The target is a RelE/ParE family toxin of a type II toxin-antitoxin system from Betaproteobacteria.

Target sequence: MLHVFIQPEAAQGLEAAVDYYAQAASPALAERFLIEFETTCANLAERPGIGSLRFAHLLEGAELRTWSLTRFPFRLFYFVEGDTLNILGVEHERRNIAPVPFRSSKKPD

Starting nanobody, numbered sequentially along the chain: DVQLQASGGGSVQAGGSLRLSCVASQNISRFYLMGWYRQVPGSQRERVALISSNNALIAGSVEGRFTISRDNAKNSIYLQMNNLKPEDSAVYYCRALKNEFYWGQGTQVTVSS

Co-folded model of the target and the binder:
Amino acid sequence: MLHVFIQPEAAQGLEAAVDYYAQAASPALAERFLIEFETTCANLAERPGIGSLRFAHLLEGAELRTWSLTRFPFRLFYFVEGDTLNILGVEHERRNIAPVPFRSSKKPD
Amino acid sequence: DVQLQASGGGSVQAGGSLRLSCVASQNISRFYLMGWYRQVPGSQRERVALISSNNALIAGSVEGRFTISRDNAKNSIYLQMNNLKPEDSAVYYCRALKNEFYWGQGTQVTVSS
């Protein structure tokens, strides 16, 4: 089982999604989003190969994969490096996909 | 290495108030989400409040009675608990997100009838 590391941009995306649901719907829906995010990270850490390579061209030096949440229109971007599952992004599916970082940050500063 | 220390628990009569504090070992501006959870023996932890840079969220079960706030200068978040009820008795934990989720040590809240 891989160790989950949430990169700064992904953590910002997660915060933004929580804020969005809290403002647009309810605290309860924001909580359910967070629970599904955490569950999805755990599942991907166990079986990282299930994600799509549709956006693999957006990251050089690592195999970028994506996985869509089941109950929310959000997509996780991730790659595996060593024993780590790196979550690079948490993005709404209807948003135009901006380039993800060209390189991962393995250490928080 | 993130350390979170919760404090401010204690015993109070029903209808009373308590304020919990959670002090972080790092500048809390580096955390994306912080929150308070509670647990009674034999049950799972439940979230009672969450705070981001832009919003505070309160669980429906304590809405109107509990408030979460942050003070970046003191590296702390707080849970103000008003009109306490016996069913609010639990161990309260703080939690924070940076590169992963971290838990603080618990502080006991006991509300007597």

All structures and binding effects described here are computed, and none has been measured.

Q: The starting nanobody is the first template, the best design so far. Its Leu50 in CDR2 grazes target Val18 and Leu34, and its Arg95 in CDR3 forms a salt bridge with target Glu38. What do L50T and R95G do?

A: The variant is predicted to bind more weakly, so the template stays. Thr50 hydrogen-bonds to target Glu31 and packs against Leu34, but Gly95 makes no stable contact. Framework Arg47 also loses its salt bridge to target Glu31. The new hydrogen bonding probably cannot replace the lost charge pairs.

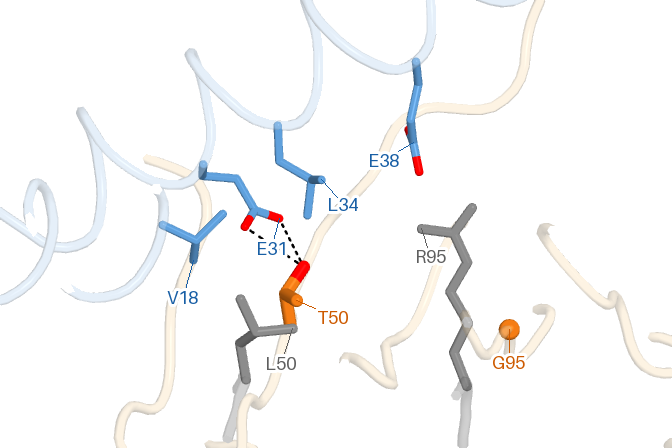
L50T and R95G near target Val18, Glu31, Leu34 and Glu38, with old side chains gray, new ones orange and target residues blue. These views use one predicted model apiece and draw its polar contacts as dashes; the text goes by what most predictions agree on, which may be fewer bonds.

Q: Binder Ser53 in CDR2 hydrogen-bonds to target Glu15 through both backbone and side chain, while binder Lys98 in CDR3 brushes target Ile6 and Ala11. How do S53K and K98N fare?

A: Predicted affinity falls. Lys53 keeps the backbone bond but forms no salt bridge. Asn98 packs against target Ile6 and Ala11, yet binder Asn99 loses its backbone hydrogen bond to that Ile6 and its contact with Phe5. Loosening this hold on the target's strand may be the cost.

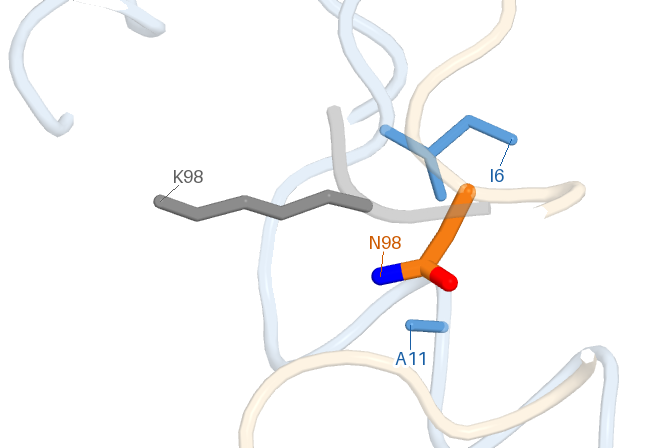
K98N beside target Ile6 and Ala11, with the old binder laid onto the new pose.

Q: Binder Tyr32 in CDR1 lies against target Ala11, Gln12 and Glu15. Binder Ser52 in CDR2 touches target Glu15 and hydrogen-bonds to Asp19. What follows from Y32L with S52D?

A: The pair is computed to be strongly unfavorable, and no reliable complex emerges. An aspartate would plausibly be repelled by the target's two nearby carboxylates, and leucine lacks the ring's broad face.

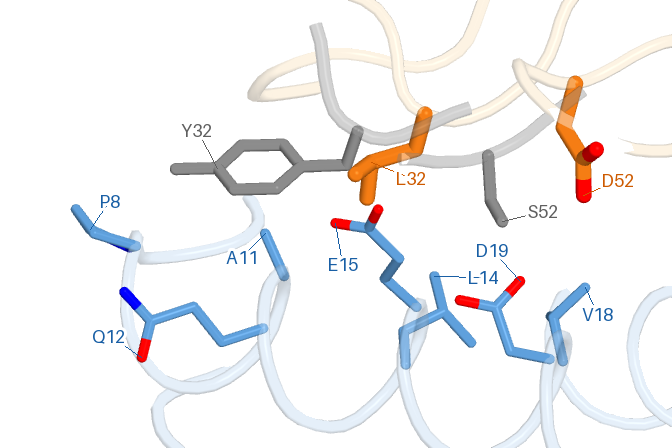
Y32L and S52D near target Ala11, Gln12, Glu15 and Asp19.

Q: Binder Leu33 in CDR1 rests on Leu14, Glu15 and Val18 of a target helix, and binder Ser53 bonds to that same Glu15. What about L33Y with S53P?

A: Predicted affinity falls sharply, and the binder's placement is uncertain. Tyrosine may be too bulky here, and proline has no backbone NH to donate to a carboxylate.

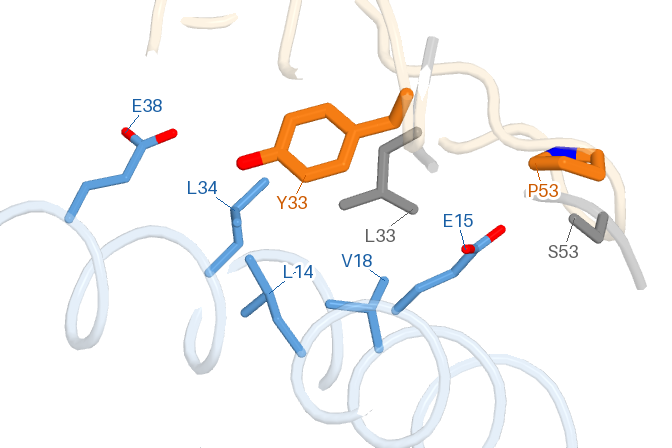
L33Y and S53P near target Leu14, Glu15 and Val18.

Q: Binder Phe101 in CDR3 packs against target Glu38, and binder Tyr32 covers target Ala11, Gln12 and Glu15. What is the effect of Y32F with F101L?

A: This variant is predicted to bind much more weakly. Phe32 keeps the tyrosine's packing partners, whereas Leu101 has no lasting contact with the target. That points toward the missing ring at 101, although the lost hydroxyl at 32 could also matter.

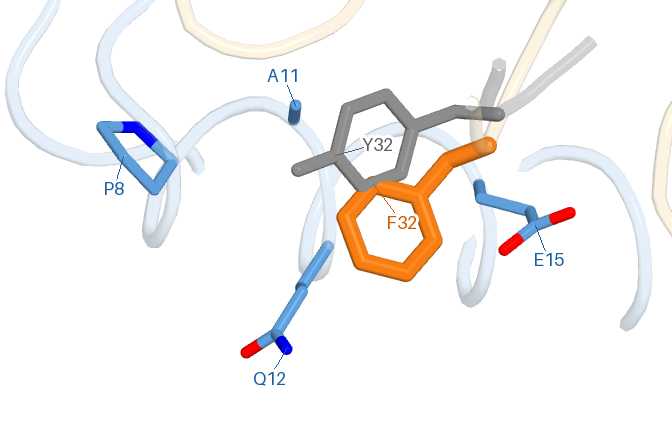
Y32F beside target Ala11, Gln12 and Glu15.

Q: Binder Asn55 in CDR2 hydrogen-bonds to target Asp19, and binder Leu33 sits on target Leu14, Glu15 and Val18. How does the template respond to L33V and N55G?

A: The edits are computed to be highly unfavorable, leaving no trustworthy binding geometry. Both shorten side chains: valine may not reach far enough, and glycine has no amide side chain to offer target Asp19.

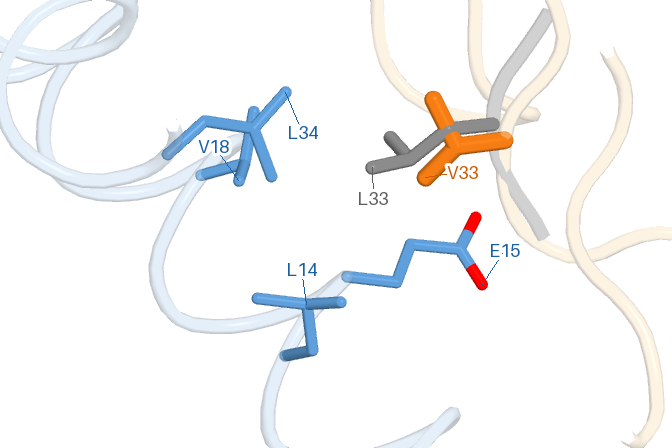
L33V near target Leu14, Glu15 and Val18.

Q: At the same two binder positions, facing the same target residues, what do L33P and N55R give?

A: Predicted affinity drops steeply, and the complex cannot be modelled with confidence. Proline may distort the strand leaving CDR1. Arginine complements target Asp19 in charge, but it may not fit here, or the proline may mask any benefit.

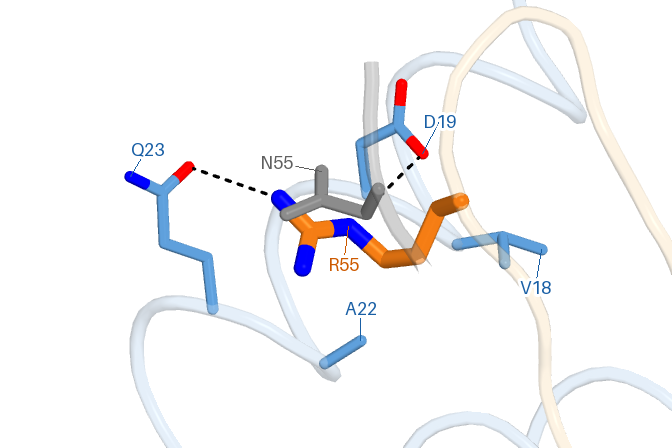
N55R near target Val18, Asp19, Ala22 and Gln23.

Q: Binder Leu57 in CDR2 contacts target Ala22 and Pro27, while binder Arg95 pairs with target Glu38. What happens with L57N and R95L?

A: Much weaker binding is predicted. Asn57 still reaches target Ala22 and Pro27, but brings a polar amide to a nonpolar patch. Leu95 makes no consistent contact, and binder Arg47 loses its salt bridge to target Glu31. Both replacements of Arg95 accompany a decline, suggesting that its charge matters.

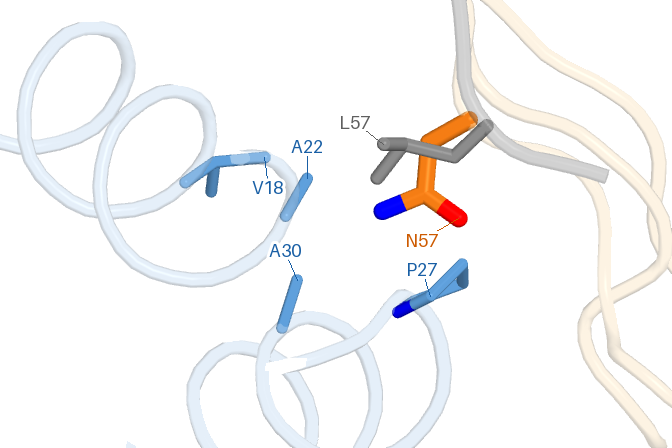
L57N near target Val18, Ala22 and Pro27.

Q: In CDR3, binder Leu97 lightly touches target Ile6 and Leu14. Binder Asn99 packs against target Phe5 and shares a backbone hydrogen bond with Ile6. How do L97I and N99L turn out?

A: They are computed to be very unfavorable, with no dependable docked structure. A backbone bond needs the right loop shape, and asparagine adopts turn conformations that leucine tolerates poorly, which may explain the loss.

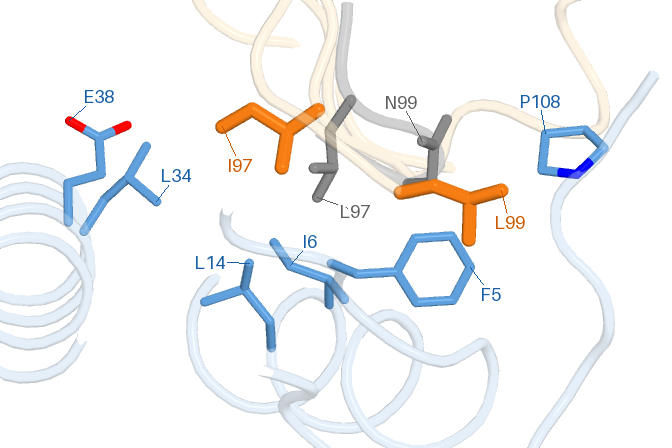
L97I and N99L near target Phe5, Ile6 and Leu14.

Q: Binder Leu33 packs against target Leu14, Glu15 and Val18, and binder Ser53 hydrogen-bonds to that Glu15. What comes of L33I with S53R?

A: The variant is predicted to bind more tightly and becomes the template. Ile33 preserves the leucine's contacts. Arg53 keeps the backbone bond to target Glu15 and adds packing and a salt bridge, which lysine did not form. Binder Tyr32 gains a hydrogen bond to target Gln12, though binder Arg47 loses its salt bridge. The new charge pair is a likely contributor, but neither edit is tested alone.

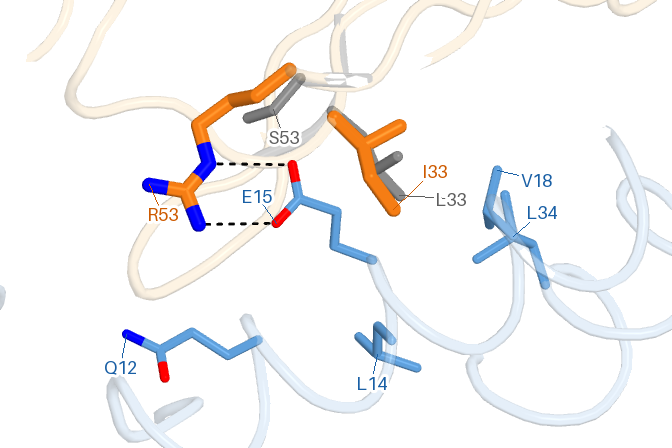
L33I and S53R near target Leu14, Glu15 and Val18.

Q: In this template, binder Ser52 hydrogen-bonds to target Asp19, and binder Leu97 packs against target Ala11 and Leu14. What do S52N and L97G do?

A: Predicted affinity falls a long way, and no convincing pose is found. Glycine removes a hydrophobic side chain and makes CDR3 more flexible, while asparagine may fit poorly where a short hydroxyl meets the helix.

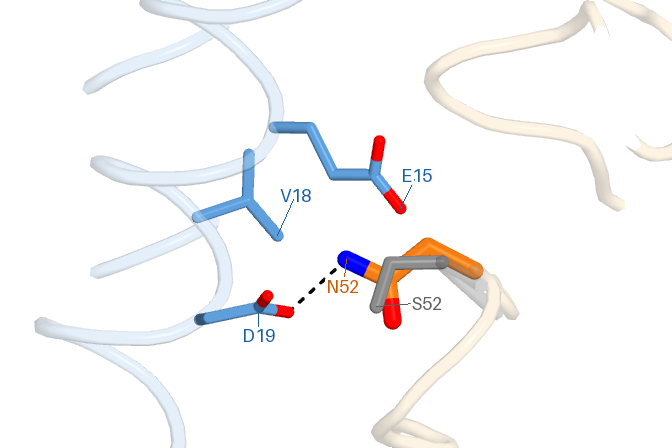
S52N near target Glu15, Val18 and Asp19.

Q: Binder Arg53 forms a salt bridge with target Glu15. Binder Asn55 bonds to target Asp19 and now touches Ala22. How do R53N and N55F compare?

A: The result is much weaker predicted binding. Asn53 retains only the backbone bond, and Phe55 packs against target Val18 and Asp19 without hydrogen bonding. A ring probably cannot make up for lost polar partners at these two acids.

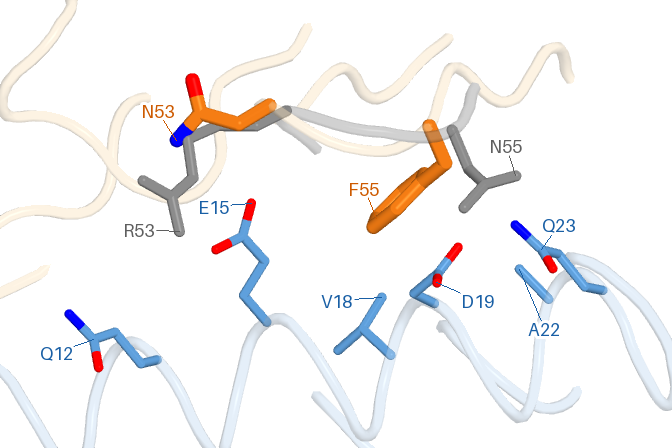
R53N and N55F near target Glu15, Val18 and Asp19.

Q: Binder Leu50 now rests against target Leu34, and binder Phe101 against target Phe37 and Glu38. What is the outcome of L50Y with F101V?

A: This combination is computed to be strongly unfavorable. Tyr50 contacts target Val18 instead, while binder Ile33 loses its packing on target Glu15 and Val18. Val101 falls out of stable contact, as leucine did. Crowding at 50 and a gap at 101 could both contribute.

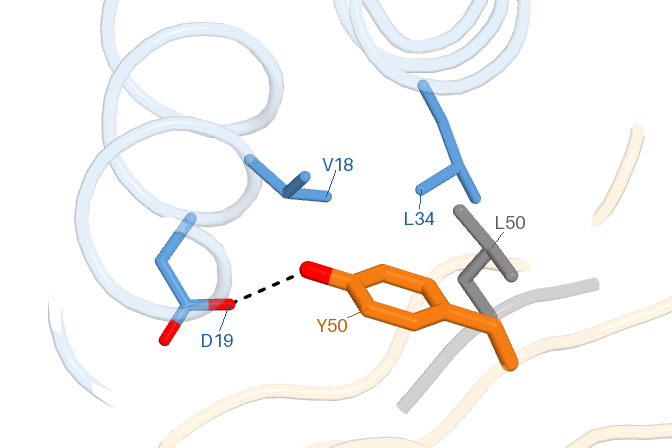
L50Y near target Val18, Asp19 and Leu34.

Q: Binder Ser52 touches target Glu15 and bonds to Asp19, and binder Phe101 meets target Phe37 and Glu38. What about S52T with F101Y?

A: Predicted affinity is essentially unchanged, so the template stays. Thr52 keeps the hydrogen bond and adds packing against target Val18 and Asp19. Tyr101 hydrogen-bonds to target Glu38 but leaves Phe37. Keeping a small hydroxyl at 52 and a ring at 101 seems to be tolerated.

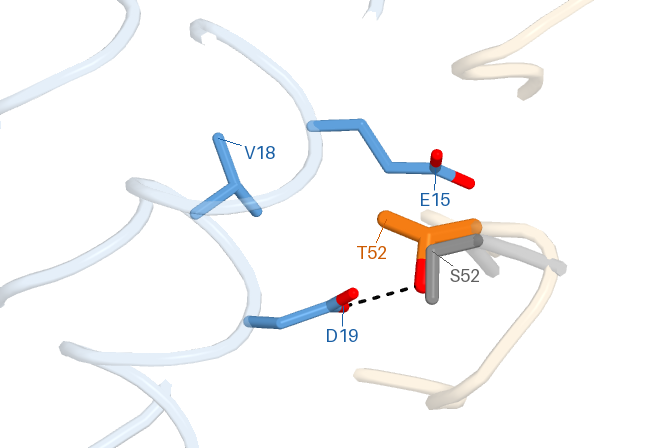
S52T beside target Glu15, Val18 and Asp19.

Q: Binder Ile58 in CDR2 only skims target Pro27, and binder Lys98 has glancing contacts with target Ile6, Ala11 and Asp109. What do I58L and K98L change?

A: The pair is computed to be about neutral and is not kept. Both leucines remain at the margin of the interface, which may be why they matter so little.

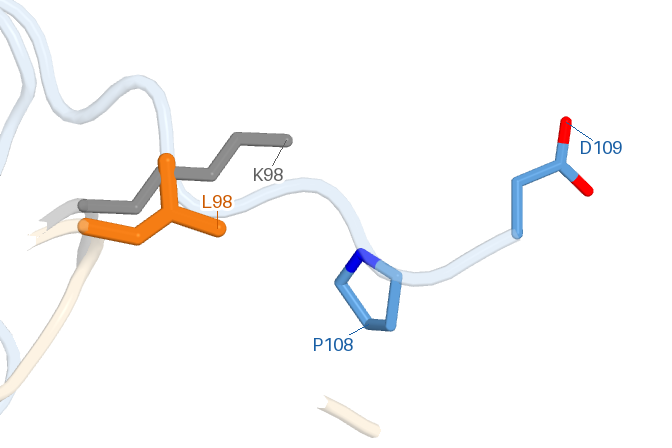
K98L near target Pro108 and Asp109.

Q: Binder Leu50 packs against target Leu34, and binder Ile58 grazes target Pro27. How do L50R and I58P perform?

A: Predicted binding stays about level, and the template is retained. Arg50 keeps the contact with target Leu34 and forms salt bridges to Glu31 and Glu38, while Pro58 remains peripheral. However, binder Ile33 loses contact with target Leu14 and Glu15. Lost packing and the cost of shielding charges from water may offset the new bridges.

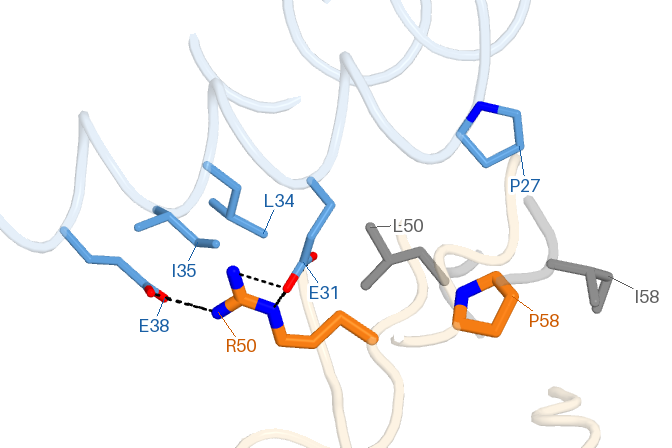
L50R and I58P near target Pro27, Glu31, Leu34 and Glu38.

Q: Binder Arg53 pairs with target Glu15, and binder Leu57 lies on target Ala22 and Pro27. What follows from R53S with L57I?

A: The variant is predicted to bind more weakly. Ile57 keeps both of the leucine's contacts, while Ser53 trades the salt bridge for a plain hydrogen bond. This supports a role for Arg53, though the edit at 57 prevents a clean comparison.

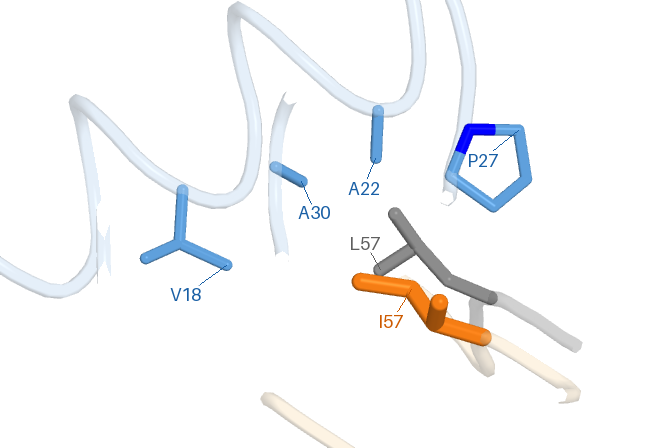
L57I near target Val18, Ala22 and Pro27.

Q: In CDR2, binder Ser52 and Asn54 both hydrogen-bond to target Asp19. What is the effect of S52T with N54R?

A: Predicted affinity rises, and this variant becomes the template. Thr52 keeps its hydrogen bond and packs against target Glu15, Val18 and Asp19. Arg54 forms salt bridges with both acids, which lie one helical turn apart. Because S52T gave no net gain alongside F101Y, the arginine is the likelier source, though it is not isolated.

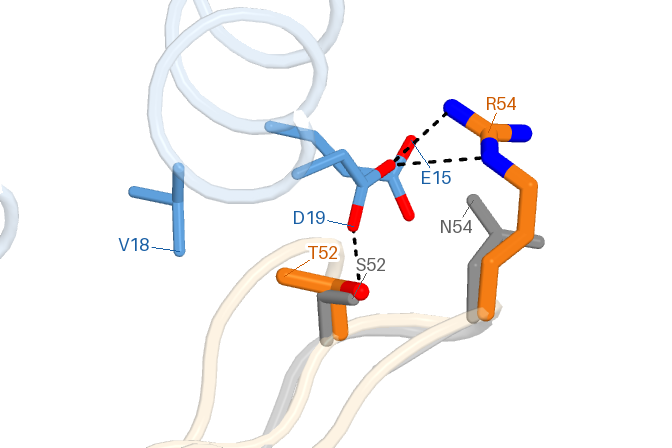
S52T and N54R beside target Glu15, Val18 and Asp19.

Q: Binder Leu57 now contacts target Val18, Ala22 and Pro27, and binder Ile58 brushes that Pro27. What do L57V and I58L do?

A: Predicted affinity hardly moves, so the template stays. Val57 keeps target Ala22 and Pro27 but loses Val18, Leu58 stays marginal, and framework Tyr37 gains a hydrogen bond to target Glu31. This nonpolar patch appears to accept a smaller aliphatic group.

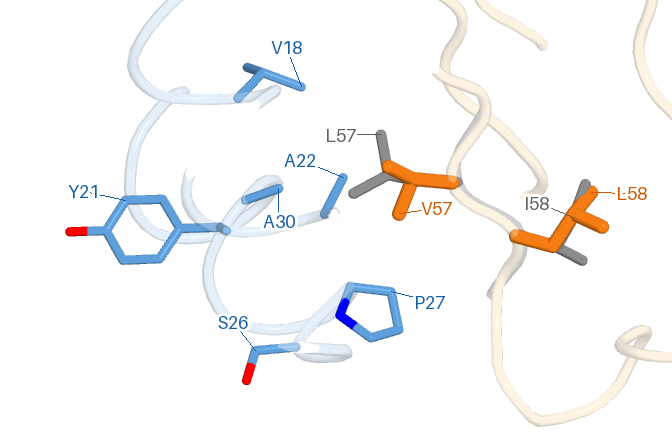
L57V and I58L near target Val18, Ala22 and Pro27.

The best design carries L33I, S52T, S53R and N54R. It is predicted to bind much more tightly than the starting nanobody, with a confidently modelled interface.

Final sequence: DVQLQASGGGSVQAGGSLRLSCVASQNISRFYIMGWYRQVPGSQRERVALITRRNALIAGSVEGRFTISRDNAKNSIYLQMNNLKPEDSAVYYCRALKNEFYWGQGTQVTVSS

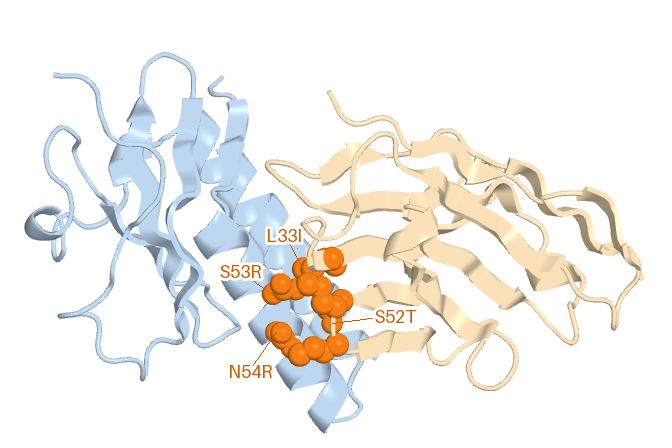
The whole final complex, with the target pale blue, the binder pale orange and side chains that differ from the start as orange spheres.

The predictions favor a binder that surrounds target Glu15 and Asp19 with positive charges and hydrogen-bond donors. In CDR2, that means arginines at 53 and 54, serine or threonine at 52, and asparagine at 55. Binder Arg95 supplies a further salt bridge to target Glu38. Charge alone does not ensure a predicted gain, as the variants with Lys53, Arg55 and Arg50 show.

Around these polar contacts, the predictions favor closely fitted packing: binder Tyr32 over target Ala11 and Gln12, isoleucine or leucine at 33 against target Leu14, binder Leu97 on target Ala11 and Leu14, an aliphatic residue at 57 on target Ala22 and Pro27, and an aromatic ring at 101 beside target Glu38. Binder Asn99 holds the target's strand through its backbone, while binder position 58 appears permissive.

Since the edits come in pairs, the cautions are inferences. The predictions argue against aspartate or asparagine at binder position 52, proline at 33 or 53, resizing the side chain at 33, replacing Asn55, removing the charge at 95, disturbing Leu97 and Asn99, and giving up the ring at 101.